Engineer: The target is bacterial L-rhamnose mutarotase: MKRYCLALDLHDNPELVAQYEHWHKPENFRPEIKQSILEAGITNMEIYRFGTRLFMIMDTDDNFSFERKAAMDAANPQVQDWENFVWQFQKPVPGAKAGEKWTLMDNIFKL

The starting design is a 66-residue minibinder: STPAQRELAKLLKELLKLSPREDGKAYLEAADKIENAIRANPDTPAGKEGKRRLRRILAPYMILQH

Predicted starting complex, target first:
Amino acid sequence: MKRYCLALDLHDNPELVAQYEHWHKPENFRPEIKQSILEAGITNMEIYRFGTRLFMIMDTDDNFSFERKAAMDAANPQVQDWENFVWQFQKPVPGAKAGEKWTLMDNIFKL
Amino acid sequence: STPAQRELAKLLKELLKLSPREDGKAYLEAADKIENAIRANPDTPAGKEGKRRLRRILAPYMILQH
Repeated sequence: MKRYCLALDLHDNPELVAQYEHWHKPENFRPEIKQSILEAGITNMEIYRFGTRLFMIMDTDDNFSFERKAAMDAANPQVQDWENFVWQFQKPVPGAKAGEKWTLMDNIFKL
Repeated sequence: STPAQRELAKLLKELLKLSPREDGKAYLEAADKIENAIRANPDTPAGKEGKRRLRRILAPYMILQH
């Protein structure tokens, strides 16, 4: 089991923040996107918000690869539609590389 | 160049010929071949260069997207 933590921002607009959260409620989340996540070997995914900063905790099996997920997403129009849709709510965190959405965080301490 | 470097260059060239939207299954199979070749010898010059080039091709899609 592997764990990844990622950061992303939302635009500072309360209506857009509320819409982002609406579409991530279980009853509103697209089942084909959930399926694509599970098929990539992601076993758990949680998103936390504080103000306009998001934090994702993602647990994966040992065979998970960011490269393989990228290839799966590239070949899946439903994922591309979802990513184009949510981009309206999102902006990269300061220091993100060009074209980056979710930015991988360093683990700097473990008890 | 080594045989591993030539094999990865061949596999990368094959991936670049495919459209992920139009050739989805073949694209995934081609990407898997590259990933498997990288995993076989990850700390070699071939493995490192192969991973760098694969990431460059996949860069538009590399970011987890939610």

How does it sit?

Analyst: Its second and third helices lie against the target helix bearing Glu67, Ala70, Ala71 and Met72. Its tail ends in His66, among target Ile37, Met45, Met56 and Trp102. All structures and outcomes here are computed, not measured.

Engineer: The first step is I63N/Q65S. Binder Ile63 rests on target Glu100 and Lys101, and binder Gln65 on target Glu83. What happens?

Analyst: The pair is predicted to improve binding and becomes the parent, the best design so far, on which later edits build. Binder Asn63 keeps target Lys101, while binder Ser65 adds a backbone hydrogen bond to target Trp82. Smaller polar residues may suit this charged patch.

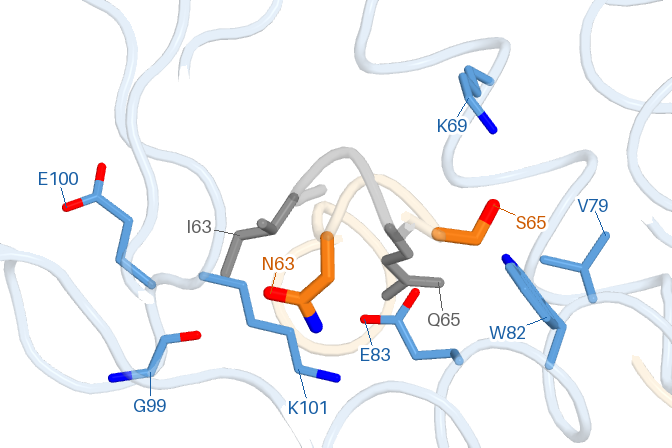
I63N/Q65S near target Trp82, Glu83 and Lys101, with old side chains gray, new ones orange and target residues blue. These views use one predicted model apiece and draw its polar contacts as dashes; the description keeps to bonds found in a majority of the models.

Engineer: And M62Q/H66Y? Binder Met62 covers target Phe66, Glu67 and Ala70, and the histidine occupies a largely hydrophobic pocket.

Analyst: This is expected to reduce affinity. Glutamine keeps only target Ala70. Tyrosine hydrogen-bonds to target Lys69 but loses Trp102. Either edit could be costing nonpolar packing.

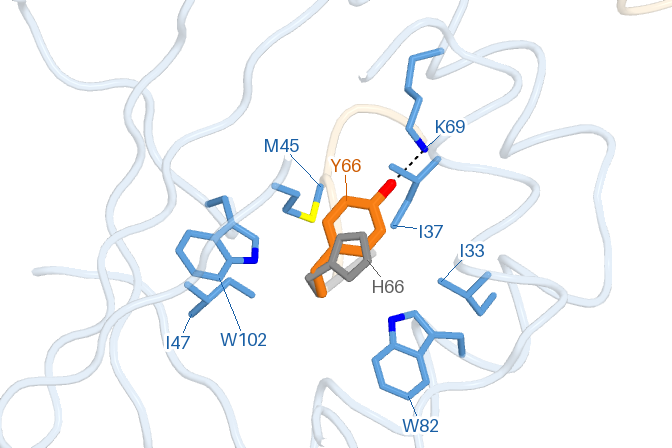
H66Y among target Ile37, Met45 and Lys69.

Engineer: What about Y27I/H66S, changing that histidine and the tyrosine on target Ala71?

Analyst: It is predicted to impair binding severely. No reliable bound arrangement emerges, so I can only infer that the smaller side chains leave too much space unfilled.

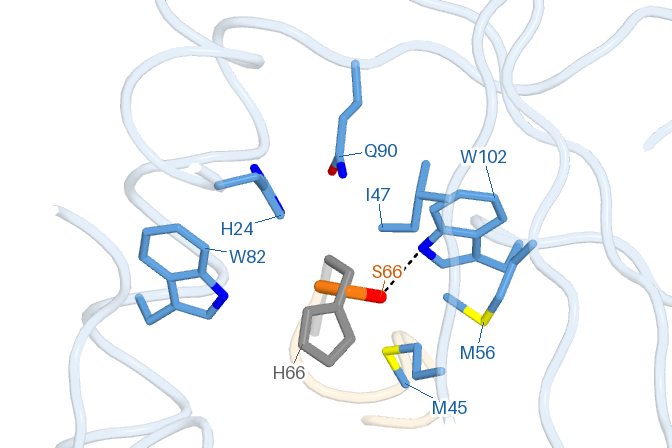
H66S with target Met45, Met56 and Trp102.

Engineer: L58H/L64A? Binder Leu58 lies on target Glu67, Ala70 and Ala71, and binder Leu64 against target Leu6, Met56, Met58, Lys69 and Trp102.

Analyst: Affinity is expected to fall sharply, and the binder cannot be placed with confidence. Removing hydrophobic bulk from two patches at once is a plausible cause.

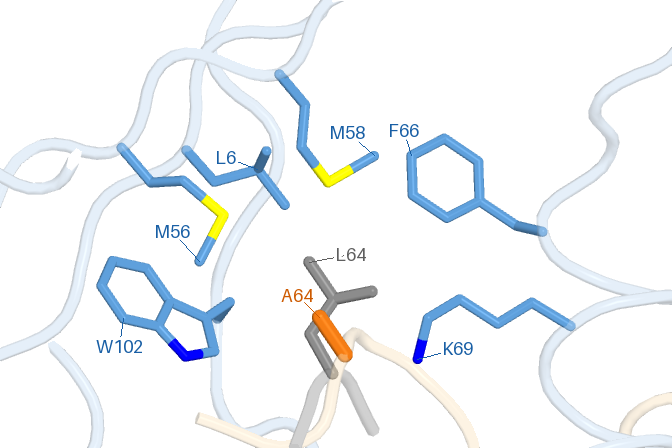
L64A beside target Met56, Met58 and Trp102.

Engineer: How does R21V/E35Q fare? Binder Arg21 grazes target Ala74 and Pro77. Binder Glu35 hydrogen-bonds to target Ser65, near the target's negative Glu67.

Analyst: It is predicted to be harmful. Glutamine keeps the hydrogen bond without the repulsion, and valine still brushes target Ala74, so the contacts don't explain it.

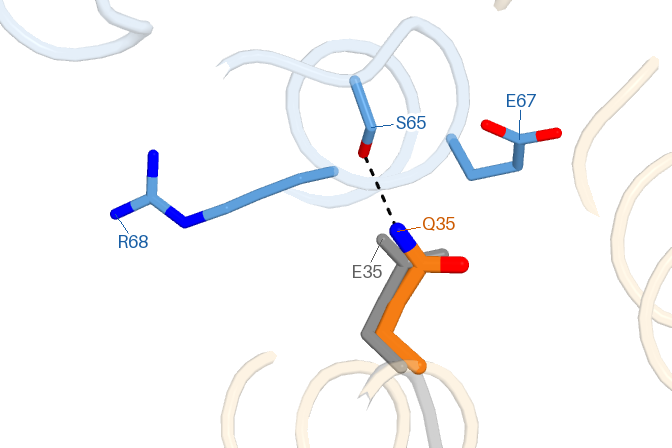
E35Q near target Ser65, Glu67 and Arg68.

Engineer: E35A/K51E replaces that same glutamate, plus a lysine just reaching target Glu67. The result?

Analyst: This is predicted to impair binding. Alanine gives up the bond to target Ser65, and the new glutamate puts another negative charge near target Glu67. Both may contribute.

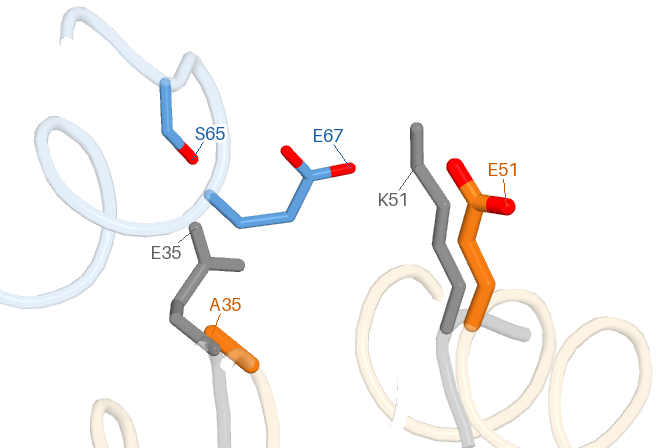
E35A/K51E with target Ser65 and Glu67.

Engineer: And L28I/E35D? Besides that glutamate, it changes the leucine on target Ala71 and Met72.

Analyst: It is expected to enhance affinity and becomes the parent. Isoleucine sits on target Met72 and Ala75, while aspartate keeps both the hydrogen bond and the repulsion. Binder Arg39 and His66 gain hydrogen bonds to target Asn63 and Trp82, respectively, though binder Ser65 loses its own. The binder may settle better overall.

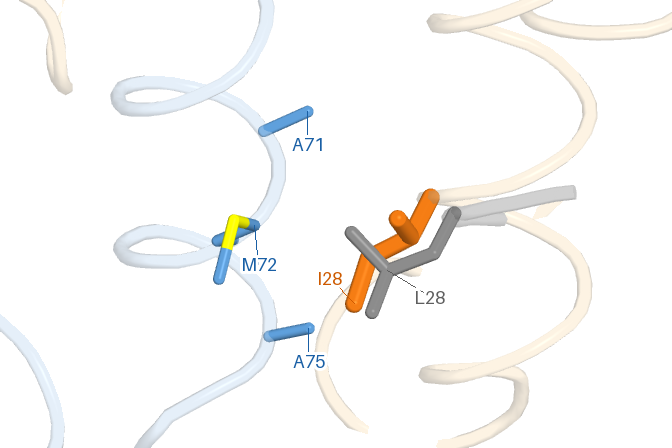
L28I against target Ala71, Met72 and Ala75.

Engineer: What of K51D/L54I? The lysine skims target Glu67, and the leucine presses against it.

Analyst: The pair is predicted to be very harmful. Isoleucine keeps the contact, but aspartate brings a like charge close to target Glu67. Repulsion probably outweighs the extra packing that binder His66 gains.

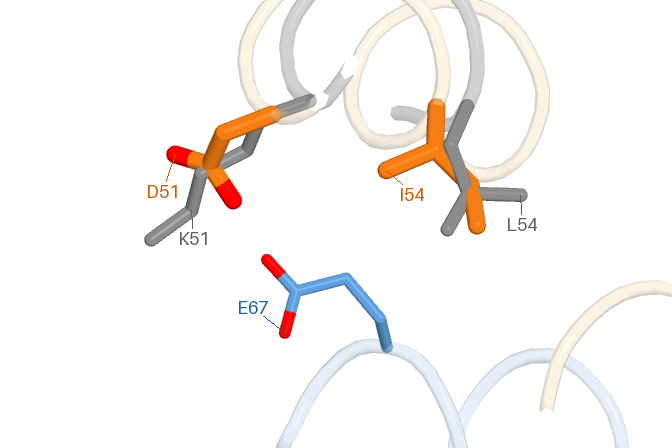
K51D/L54I beside target Glu67.

Engineer: L54I/R55E? Both old residues touch target Glu67, the arginine through a salt bridge.

Analyst: This is expected to reduce affinity. The likely reason is that attraction becomes repulsion, which a new bridge from binder Lys51 apparently cannot offset.

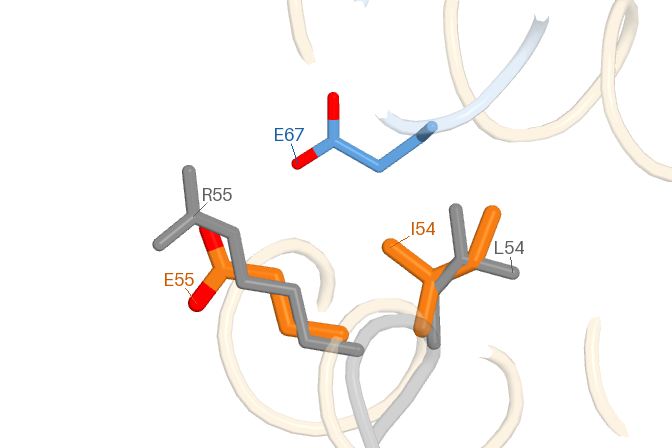
L54I/R55E around target Glu67.

Engineer: How about G24W/H66M? Binder Gly24 lightly meets target Ala75. Binder His66 lies on target Ile37 and Met45 and hydrogen-bonds to Trp82.

Analyst: It is predicted to impair binding. The new tryptophan adds little contact. Methionine packs more widely but lacks the bond to target Trp82. Neither edit is clearly responsible.

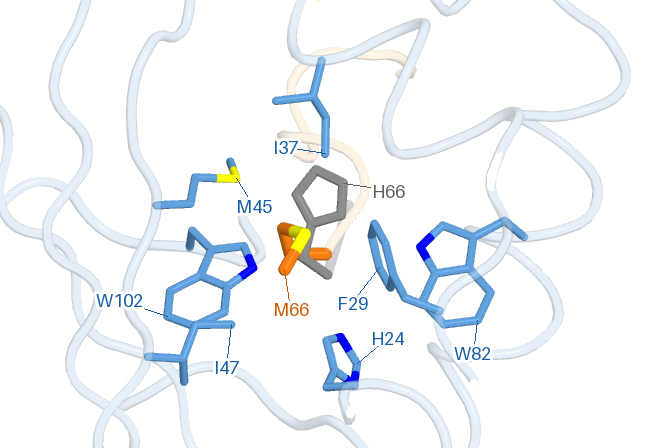
H66M among target Phe29, Met45 and Trp82.

Engineer: Y61M/M62V? Binder Tyr61 spans target Ala70, Ala74 and Gln80, beside the methionine on target Phe66, Glu67 and Ala70.

Analyst: A large loss of affinity is predicted, with no dependable placement of the binder. The ring and the long side chain may together brace the start of the tail.

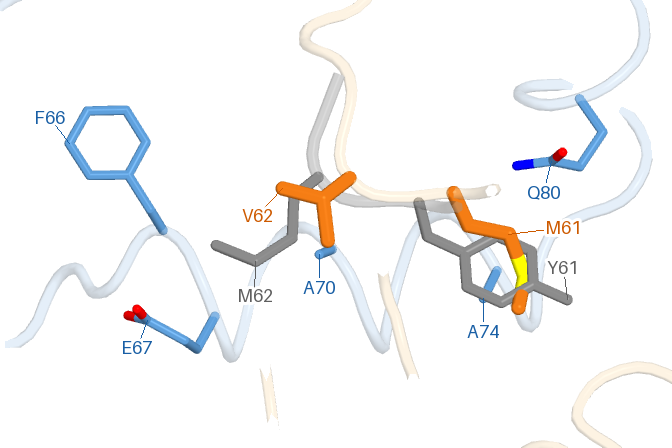
Y61M/M62V near target Phe66, Ala70 and Gln80.

Engineer: And I28V/L54I? The isoleucine touches target Met72 and Ala75, the leucine target Glu67.

Analyst: This is predicted to be harmless, with no gain, so the parent stays. Valine retains target Met72 and the new isoleucine target Glu67, which seems sufficient.

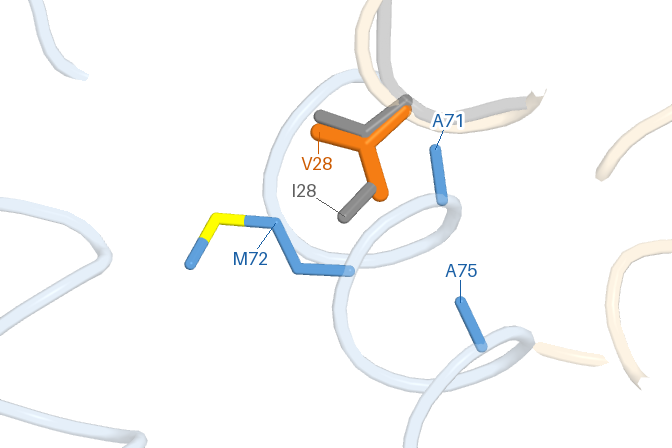
I28V beside target Met72 and Ala75.

Engineer: What does R39K/L64V do? Binder Arg39 bonds to the backbone of target Asn63, and binder Leu64 contacts target Met58, Lys69 and Trp102.

Analyst: Predicted binding is about level, and the parent stands. Lysine preserves the hydrogen bond, and valine finds target Met56, Met58 and Phe66, so both roles appear covered.

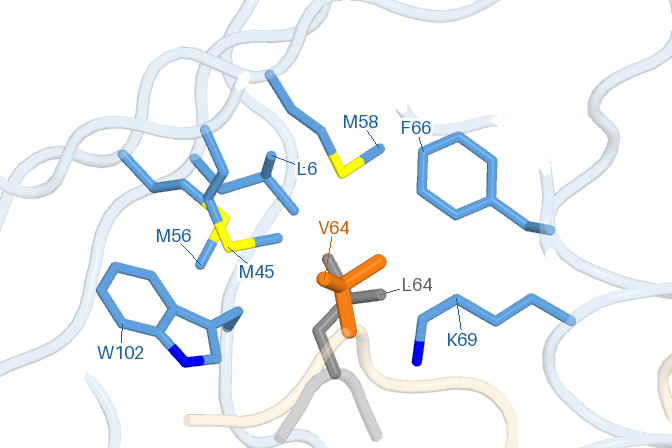
L64V among target Met56, Met58 and Phe66.

Engineer: P42A/L64I changes the same leucine and a proline with no lasting target contact. What follows?

Analyst: Affinity is expected to stay much the same, so neither edit is kept. Isoleucine nestles against target Met56, Met58, Phe66 and Trp102, suggesting that the site accepts various branched hydrophobic residues.

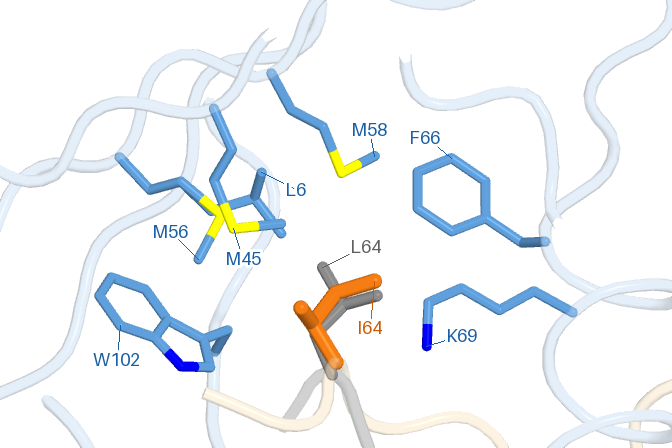
L64I with target Met58, Phe66 and Trp102.

Engineer: I28V/D35V? The isoleucine lies on target Met72 and Ala75, and the aspartate bonds to target Ser65 near Glu67.

Analyst: This is predicted to be helpful and becomes the parent. Binder Val28 keeps target Met72, binder Val35 only brushes the surface, and binder Arg39 adds a bond to the backbone of target Phe64. Since I28V appears in a neutral step, relief of repulsion is the likelier cause. Yet the earlier pairs neutralizing position 35 fare worse, so their partner edits or valine's shape may matter.

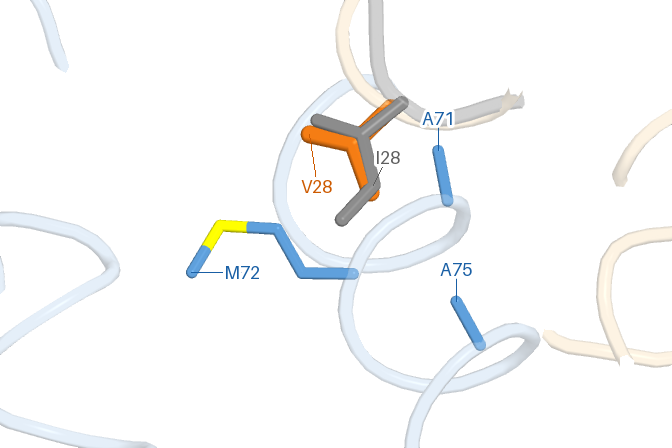
I28V near target Ala71, Met72 and Ala75.

Engineer: And K25E/H66F? The lysine has no persistent partner, while the histidine rests on target Ile37 and Met45.

Analyst: It is predicted to be neutral, leaving the parent in place. Phenylalanine keeps those contacts and reaches target Met56 and Lys69, so it seems a workable substitute ring.

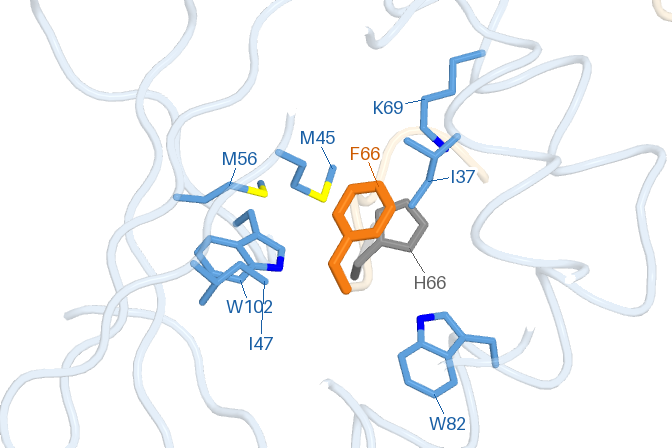
H66F among target Ile37, Met45 and Met56.

Engineer: What about R39E/S65N? Binder Arg39 bonds to the target backbone at Asn63 and Phe64, near positive Arg68. Binder Ser65 grazes target Lys69 and Glu83.

Analyst: Little change in binding is expected, and the parent stays. Glutamate loses those bonds, while asparagine meets target Met56 and forms a backbone hydrogen bond to Trp102. Loss and gain may cancel.

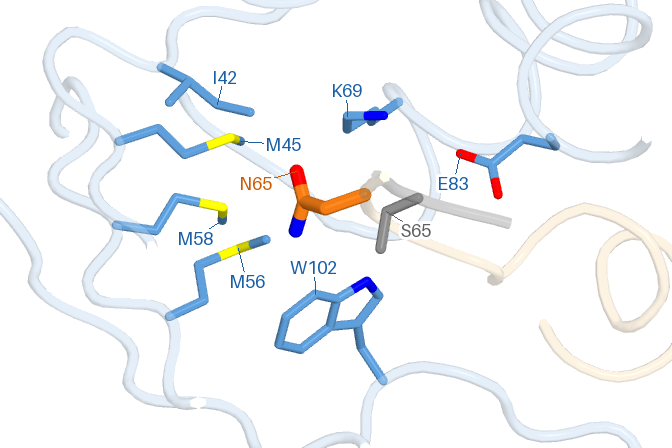
S65N beside target Met56 and Trp102.

Engineer: Which variant ranks highest?

Analyst: L28V/E35V/I63N/Q65S, which is predicted to improve binding greatly over the start: STPAQRELAKLLKELLKLSPREDGKAYVEAADKIVNAIRANPDTPAGKEGKRRLRRILAPYMNLSH

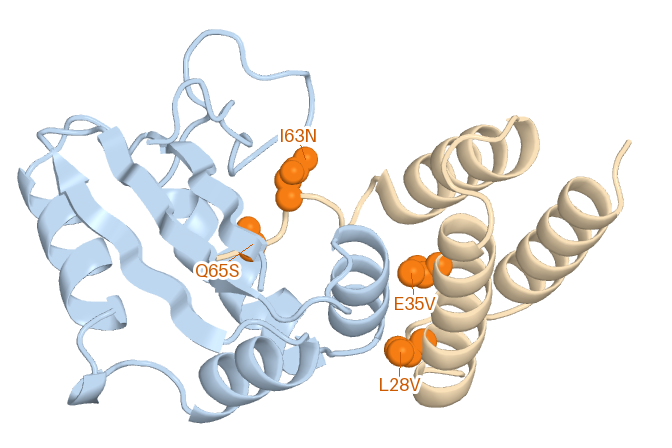
The final complex, with the target pale blue, the binder pale orange and side chains differing from the start as orange spheres.

Engineer: What does this target want from a binder?

Analyst: The edits come in pairs, so individual preferences are inferences. The predictions favor hydrophobic cover over the target's alanine-rich helix, supplied by binder Tyr27, Leu58, Tyr61 and Met62, with valine or isoleucine at 28. Near target Glu67, they favor positive residues at binder positions 51 and 55 and valine at 35.

In the binder's tail, they favor small polar residues at 63 and 65, a branched hydrophobic residue at 64, and histidine or phenylalanine at 66. They disfavor acids at binder 51 or 55, and the pairs that shrink 64 to alanine, shrink 66 to serine, or replace Tyr61 and Met62 together.